An exposed, acidic helical surface poses a chemical problem: its carboxylates are well solvated, and a binder must compensate for the water it displaces. The site considered here, on the flagellar protein FliT from Burkholderiaceae, combined such a helix with a neighbouring one of mixed charged and nonpolar character.

Target sequence: MTWTDDQLADYETALETIGNVIAIASRDITEEREKSRPDVRRIDELLELQKRLSGERRSLRIDDDAAVQKAIAAYGQIVRSSELAR

Starting 92-residue minibinder: SEREIIDEYVDEFERALAEVERRLADPAERRRASDGAFISLQAVRAVRRRLARGATASYLRAVIRRLKRLNPGSDLFAGVISVLERLARRLE

Structure prediction before any mutation:
Amino acid sequence: MTWTDDQLADYETALETIGNVIAIASRDITEEREKSRPDVRRIDELLELQKRLSGERRSLRIDDDAAVQKAIAAYGQIVRSSELAR
Amino acid sequence: SEREIIDEYVDEFERALAEVERRLADPAERRRASDGAFISLQAVRAVRRRLARGATASYLRAVIRRLKRLNPGSDLFAGVISVLERLARRLE
């Protein structure tokens, strides 16, 4: 199957977006661990999120446009929310 | 070669991307920015990675169309679009 450059552009945007959410979670884990009384439950939730997102990133197919667009939209909102909270 | 052509634009592309990131570091700009701007930022960061591996004019034009569609009436990505349009023309 031959991919179009339109598909490639969206696919690479989706992968970048998922990677950015994983990186945000890593930053949040580090910040939580540096607190005098870290919230262990929050750390566990962030680690589980990273595991789920890593799996999604590995399994995302360039020809599954619905999944690609869904990833861009859903995770883009998480990235925006993280940027607005700063 | 295509690699040599791309290499001619990397510094300017990096400066254009840095300017977008600098504007979005300002809280007022972030608050005014649309969802499309944040999606576009991820698309441009993906272009950065793609340029290291090689890019085609067609791929770059696909990204340019998305930047224009996602950012109507905004000049935020104008510098990035300008660099990518010139690069795409060179790669054709």
């Amino acid at each position: 199957m031959t991919w179009t450059d339109d598909q490639l552009a969206d696919y690479e945007t989706a992968l970048e977006t998922i990677g950015n959410v994983i990186a945000i979670a890593s930053r949040d884990i580090t910040e939580e661990r540096e607190k005098s009384r870290p919230d262990v439950r929050r750390i566990d939730e962030l680690l589980e999120l990273q595991k789920r997102l890593s799996g999604e990133r590995r399994s995302l197919r360039i020809d599954d446009d619905a999944a690609v667009q869904k990833a861009i939209a859903a995770y883009g909102q998480i990235v925006r929310s993280s940027e607005l909270a700063r | 070669s295509e690699r040599e052509i791309i290499d001619e634009y990397v510094d300017e592309f990096e400066r254009a991307l840095a300017e977008v990131e600098r504007r979005l570091a300002d809280p007022a700009e972030r608050r005014r920015a649309s969802d499309g701007a944040f999606i576009s930022l991820q698309a441009v960061r993906a272009v950065r990675r793609r340029l290291a591996r090689g890019a085609t004019a067609s791929y770059l034009r696909a990204v340019i169309r998305r930047l224009k569609r996602l950012n109507p009436g905004s000049d935020l990505f104008a510098g990035v679009i300008s660099v990518l349009e010139r690069l795409a023309r060179r790669l054709e």

All structures and binding outcomes below were computed, with no affinity measurements behind them. Each candidate was built on the template, the best design to that point, and its substitutions were discarded unless stated otherwise.

I39F with A46L seemed to diminish predicted affinity greatly. In the template's third helix, Ile39 lay against target Ile72 and Ala46 against target Glu12. The candidate could not be placed reliably; either larger side chain may have crowded the interface.

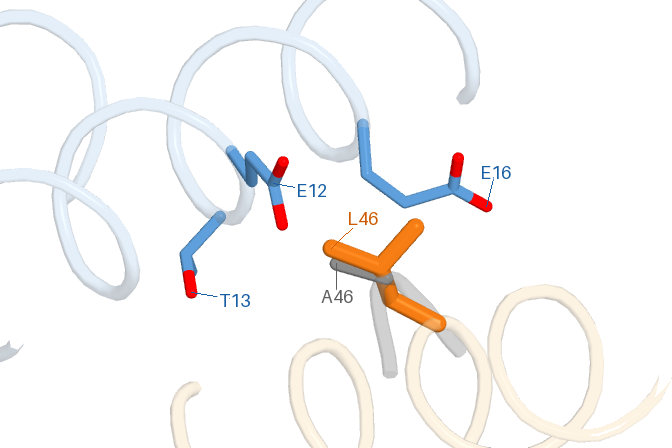
Binder A46L near target Glu12, Thr13 and Glu16, with the old side chain gray, the new one orange and target residues blue. The close-ups each come from a single predicted structure, whose polar contacts are dashed; the discussion ignores those that don't recur across predictions.

F38Y and L70R strengthened modelled binding, and this candidate became the template. Binder Tyr38 preserved the phenylalanine's packing against target Arg80 and Glu83. In helix 4, where Leu70 had made no lasting contact, arginine formed a salt bridge with target Asp10, a plausible but unisolated source of the gain.

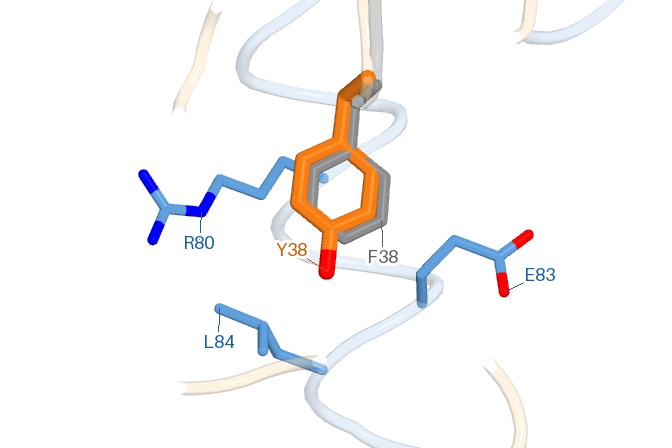
Binder F38Y near target Arg80, Glu83 and Leu84.

Once A62K and R66H were made, the binder was expected to grip far more loosely than the template. In binder helix 4, Ala62 had rested on target Asp6, while Arg66 bridged target Asp6 and Asp10. No dependable pose emerged. Histidine, shorter and mostly neutral, probably could not span both carboxylates.

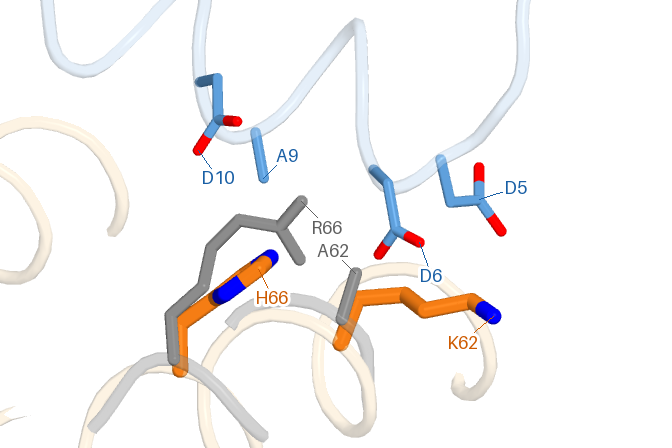
Binder R66H and A62K near target Asp5, Asp6, Ala9 and Asp10.

For the T56N and V63W candidate, predicted binding deteriorated sharply. Binder loop position 56 still only grazed target Asp5. Val63 had scarcely reached target Ala9, whereas tryptophan covered Ala9, Glu12 and Thr13. Binder Ser58 and Tyr59 lost some packing, suggesting that the indole displaced its own helix.

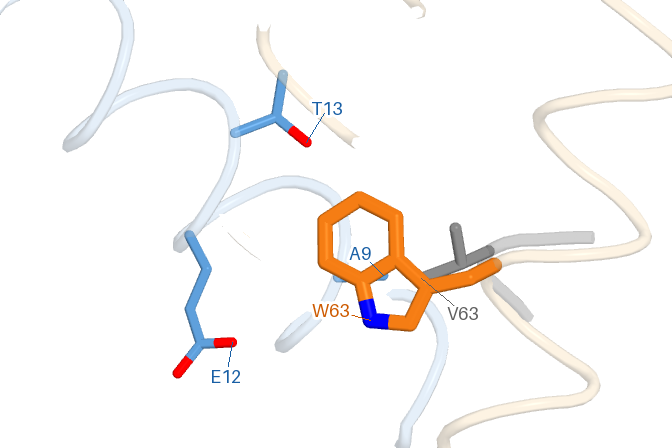
Binder V63W near target Ala9, Glu12 and Thr13.

Much weaker binding was computed for A46H with R65L. Binder His46 added hydrogen bonds to target Glu12 and Glu16, but leucine abolished the salt bridge from binder Arg65 to target Asp6. The lost charge, the added bulk or both apparently outweighed the new bonds.

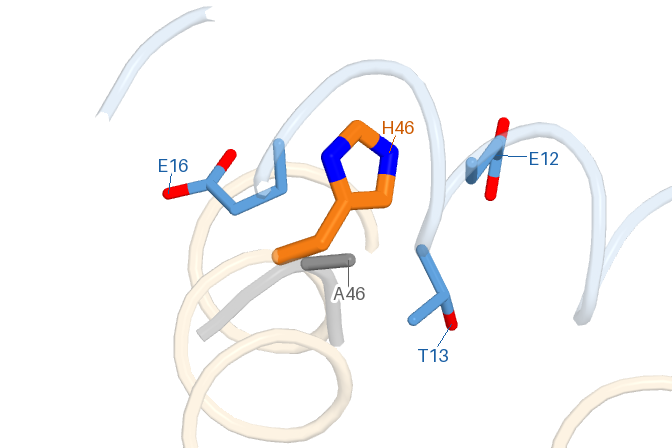
Binder A46H near target Glu12, Thr13 and Glu16.

R30E with S58H appeared to lower modelled affinity. Arg30, in binder helix 2, had donated hydrogen bonds to the target backbone at Glu83 and Arg86; glutamate, unable to do so, paired with target Arg80 instead. Binder His58 stayed against target Asp5 but lacked the serine's hydrogen bond.

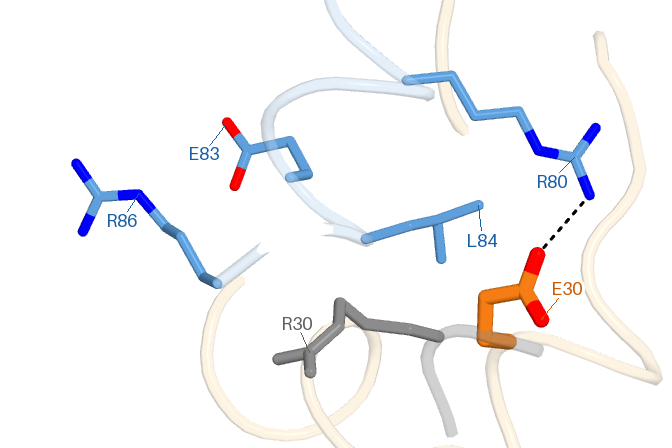
Binder R30E near target Arg80, Glu83, Leu84 and Arg86.

R45K and T56Y weakened predicted binding severely. Binder Arg45 had lain along target Glu16, and Thr56 had only brushed target Asp5. The candidate's placement was uncertain, and these modest contacts did not explain so large a loss.

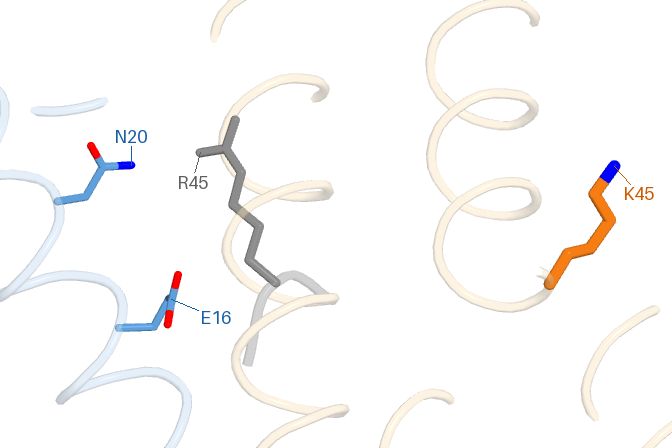
Binder R45K, overlaid on the template's pose, near target Glu16 and Asn20.

With Q42H and A62R in place, the expected grip was far looser, and no reliable complex was obtained. Binder Gln42 had contacted target Thr17 and hydrogen-bonded to Asn20, which a rigid imidazole might not reproduce. Arginine, like lysine earlier, may have been too large where binder Ala62 met target Asp6.

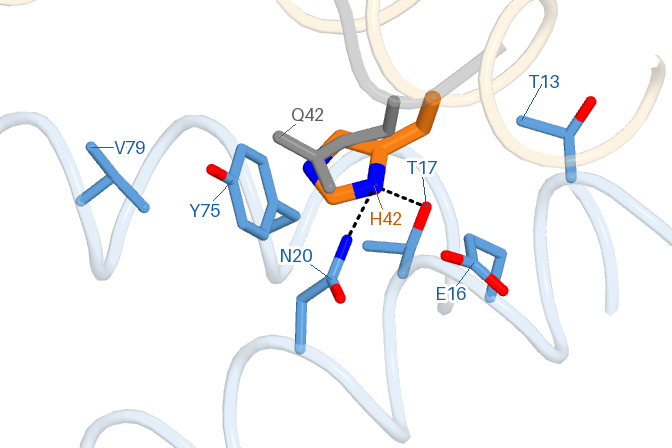
Binder Q42H near target Glu16, Thr17 and Asn20.

For I39H with R66N, modelled binding declined. Binder His39 retained contact with target Ile72, but the short, neutral Asn66 gave up the salt bridges to target Asp6 and Asp10. Across the interface, binder Arg30 also released the target backbone.

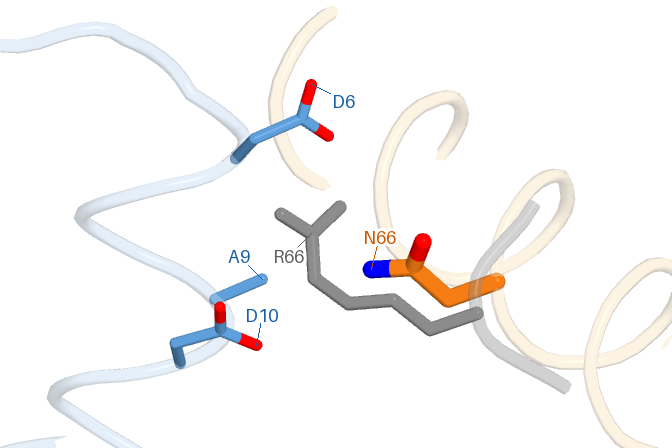
Binder R66N near target Asp6, Ala9 and Asp10.

The calculation for A46Y with R70H gave much weaker binding. Binder Tyr46 extended its packing from target Glu12 to Glu16, while His70 lost the salt bridge to target Asp10. Leucine, histidine and tyrosine at binder position 46 had all accompanied large losses, suggesting limited room, although none was tested alone.

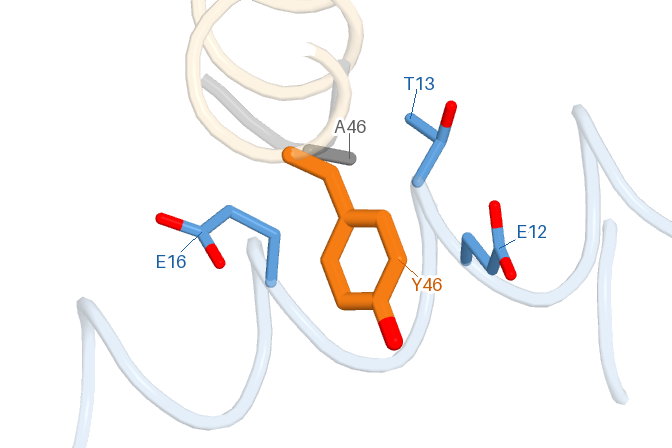
Binder A46Y near target Glu12, Thr13 and Glu16.

I39M with R50F seemed to reduce predicted affinity. Binder Met39 still met target Ile72. Phenylalanine traded the salt bridge between binder Arg50 and target Glu12 for packing against Leu8 and Glu12, and binder Tyr59 lost its hydrogen bond to that glutamate. A nonpolar ring was presumably a poor partner for the carboxylate.

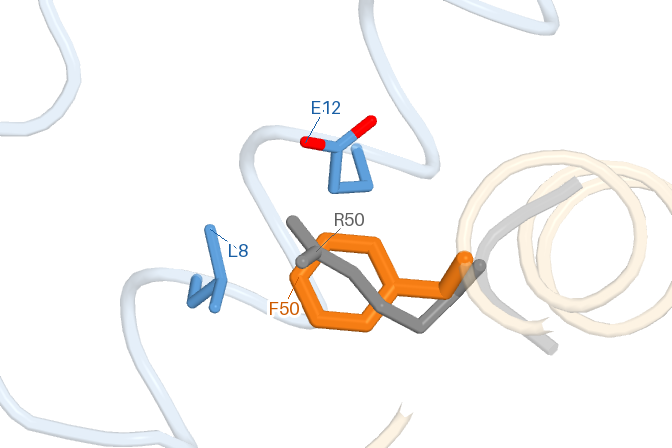
Binder R50F near target Leu8 and Glu12.

V10R and Q42M strengthened computed binding, and both entered the template. Position 10, in binder helix 1, had no persistent target contact before or after. Binder Met42 surrendered the glutamine's hydrogen bond but lay across target Glu16, Thr17 and Asn20, where a flexible nonpolar chain may have been cheaper to bury than an amide.

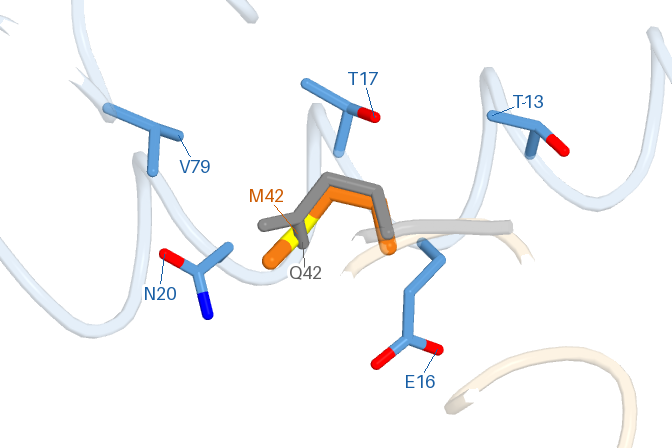
Binder Q42M near target Glu16, Thr17 and Asn20.

Once A33Q and S34D were introduced, the binder was predicted to grip more tightly, and both were carried forward. In this binder loop, residue 33 kept its backbone hydrogen bond to target Arg80, and residue 34 still only skimmed that arginine. Binder Asp35 lost a hydrogen bond to target Gln77. The contacts left the gain unexplained, though negative charge near Arg80 may have helped.

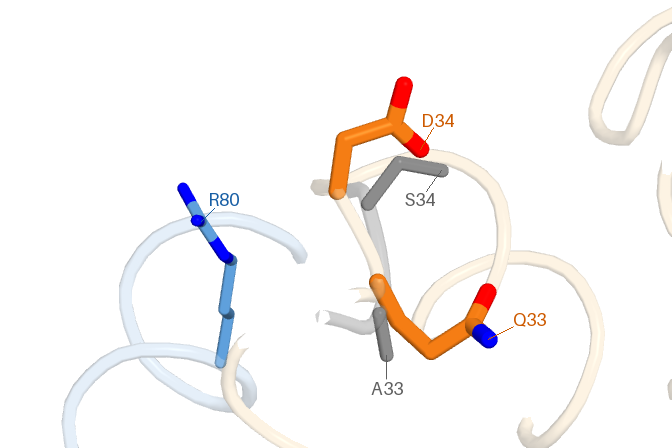
Binder A33Q and S34D near target Arg80.

For L24Y with R45N, expected binding deteriorated. Binder position 24, in helix 1, made no stable target contact either way. Asn45 remained against target Glu16 but lacked the arginine's complementary charge, and binder Arg30 lost its bond to the backbone of target Arg86; either change could have contributed.

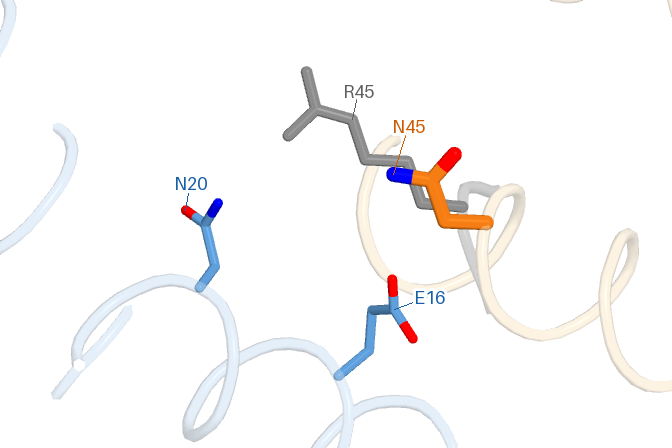
Binder R45N near target Glu16 and Asn20.

Essentially unaltered binding was computed for Y9F with M42A, so the template stood. Binder residue 9 remained off the interface. Ala42 still touched target Glu16 and Thr17, though not Asn20, and binder Ile39 gained contact with target Gly76. The methionine's length thus appeared dispensable.

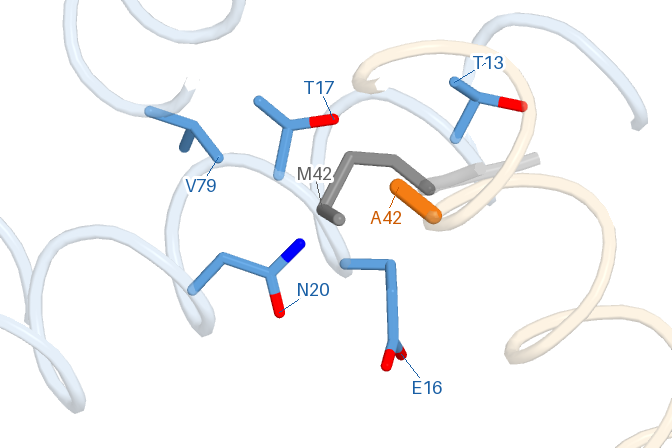
Binder M42A near target Glu16, Thr17 and Asn20.

Y38R with R49A seemed to diminish modelled affinity. Binder Tyr38 had covered target Val79, Arg80 and Glu83; arginine gained a salt bridge with Glu83 but left Val79. Alanine meanwhile removed the ion pair between binder Arg49 and target Glu16, and the new bridge apparently did not compensate.

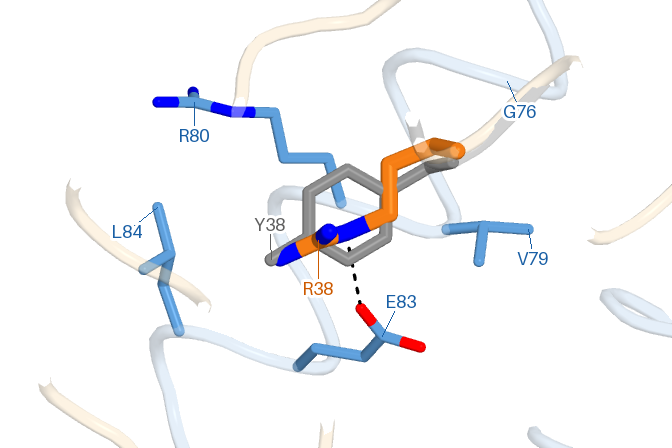
Binder Y38R near target Val79, Arg80 and Glu83.

D34Q and M42N weakened predicted binding. Binder residue 34 lost its charge and its glancing contact with target Arg80. Asn42 kept the methionine's partners and added a hydrogen bond to target Asn20, but asparagine is costly to desolvate and poorly suited to helices, which may have offset that bond.

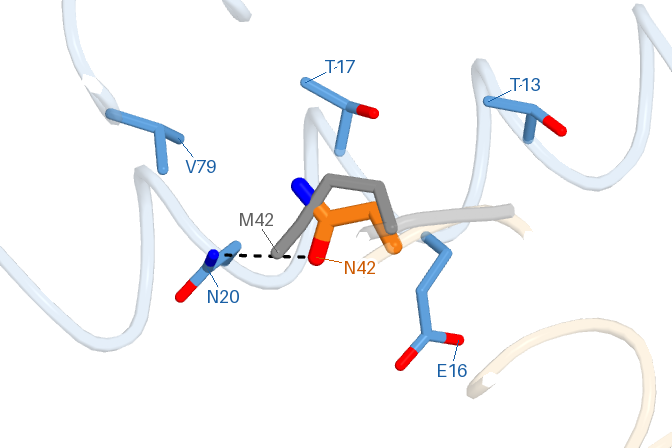
Binder M42N near target Glu16, Thr17 and Asn20.

After Y38R and R50K, the modelled grip was far looser than the template's. Binder Arg38 again paired with target Glu83, this time leaving Arg80. Lys50 hardly reached target Glu12, and binder Tyr59 lost hydrogen bonds to target Asp5 and Glu12. Charge alone may not have replaced the reach of binder Arg50.

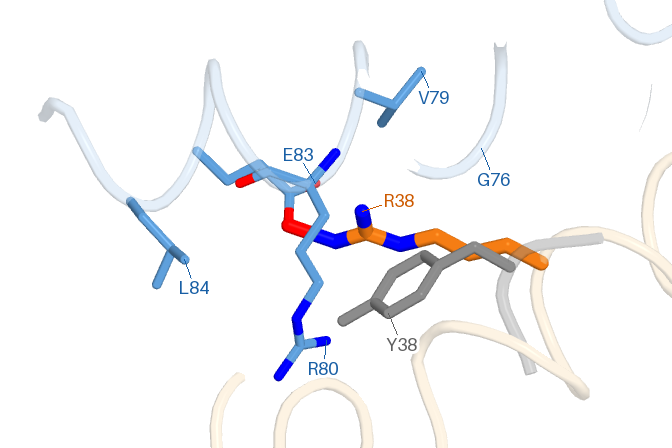
Binder Y38R near target Val79, Arg80 and Glu83.

For L24Q with M42G, predicted binding fell steeply. Binder residue 24 again had no lasting target contact, while Gly42 retained only marginal contact with target Glu16, Thr17 and Asn20. Unlike alanine, glycine may have destabilised helix 3, although losing Leu24 could also have disturbed the binder's fold.

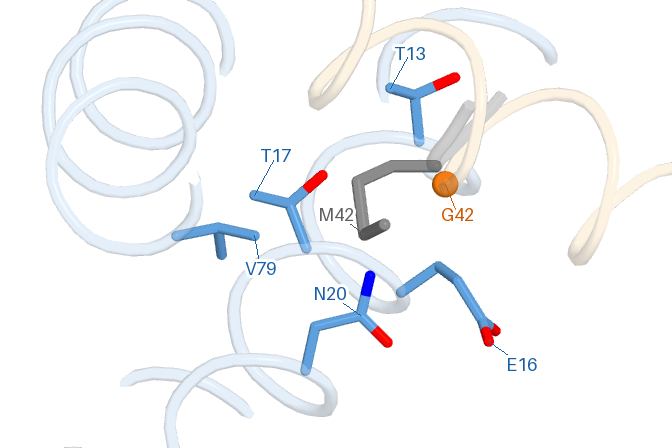
Binder M42G near target Glu16, Thr17 and Asn20.

The best design carried V10R, A33Q, S34D, F38Y, Q42M and L70R. It was predicted to bind far better than the starting design, through a confidently modelled interface.

Final sequence: SEREIIDEYRDEFERALAEVERRLADPAERRRQDDGAYISLMAVRAVRRRLARGATASYLRAVIRRLKRRNPGSDLFAGVISVLERLARRLE

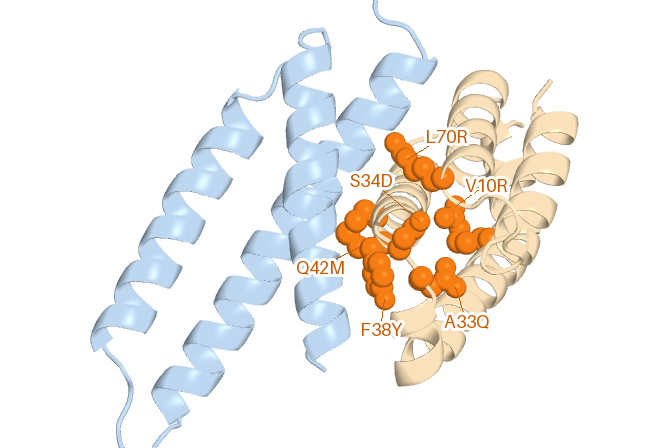
The final complex, with the target pale blue, the binder pale orange and side chains that differ from the start as orange spheres.

Because substitutions came in pairs, preferences at single positions remained inferences. Above all, the predictions favoured binder arginines along the target's acidic helix: Arg65, Arg66 and Arg70 facing Asp6 and Asp10, Arg50 and Arg53 facing Glu12, and Arg45 and Arg49 facing Glu16. Binder Ser58 and Tyr59 supplied hydrogen bonds near the start of that helix. Against the target's C-terminal region, the favoured binder offered Arg30 to the backbone, an acidic segment at positions 34 and 35 to Arg80, an aromatic ring at 38 across Val79, Arg80 and Glu83, and Ile39 to Ile72.

Binder position 42 appeared best served by a nonpolar, helix-forming residue such as methionine or alanine, and positions 46, 62 and 63 by compact side chains. The predictions disfavoured bulk at those close approaches, glycine or asparagine at 42, and replacement of the interfacial arginines, even in candidates that gained new contacts.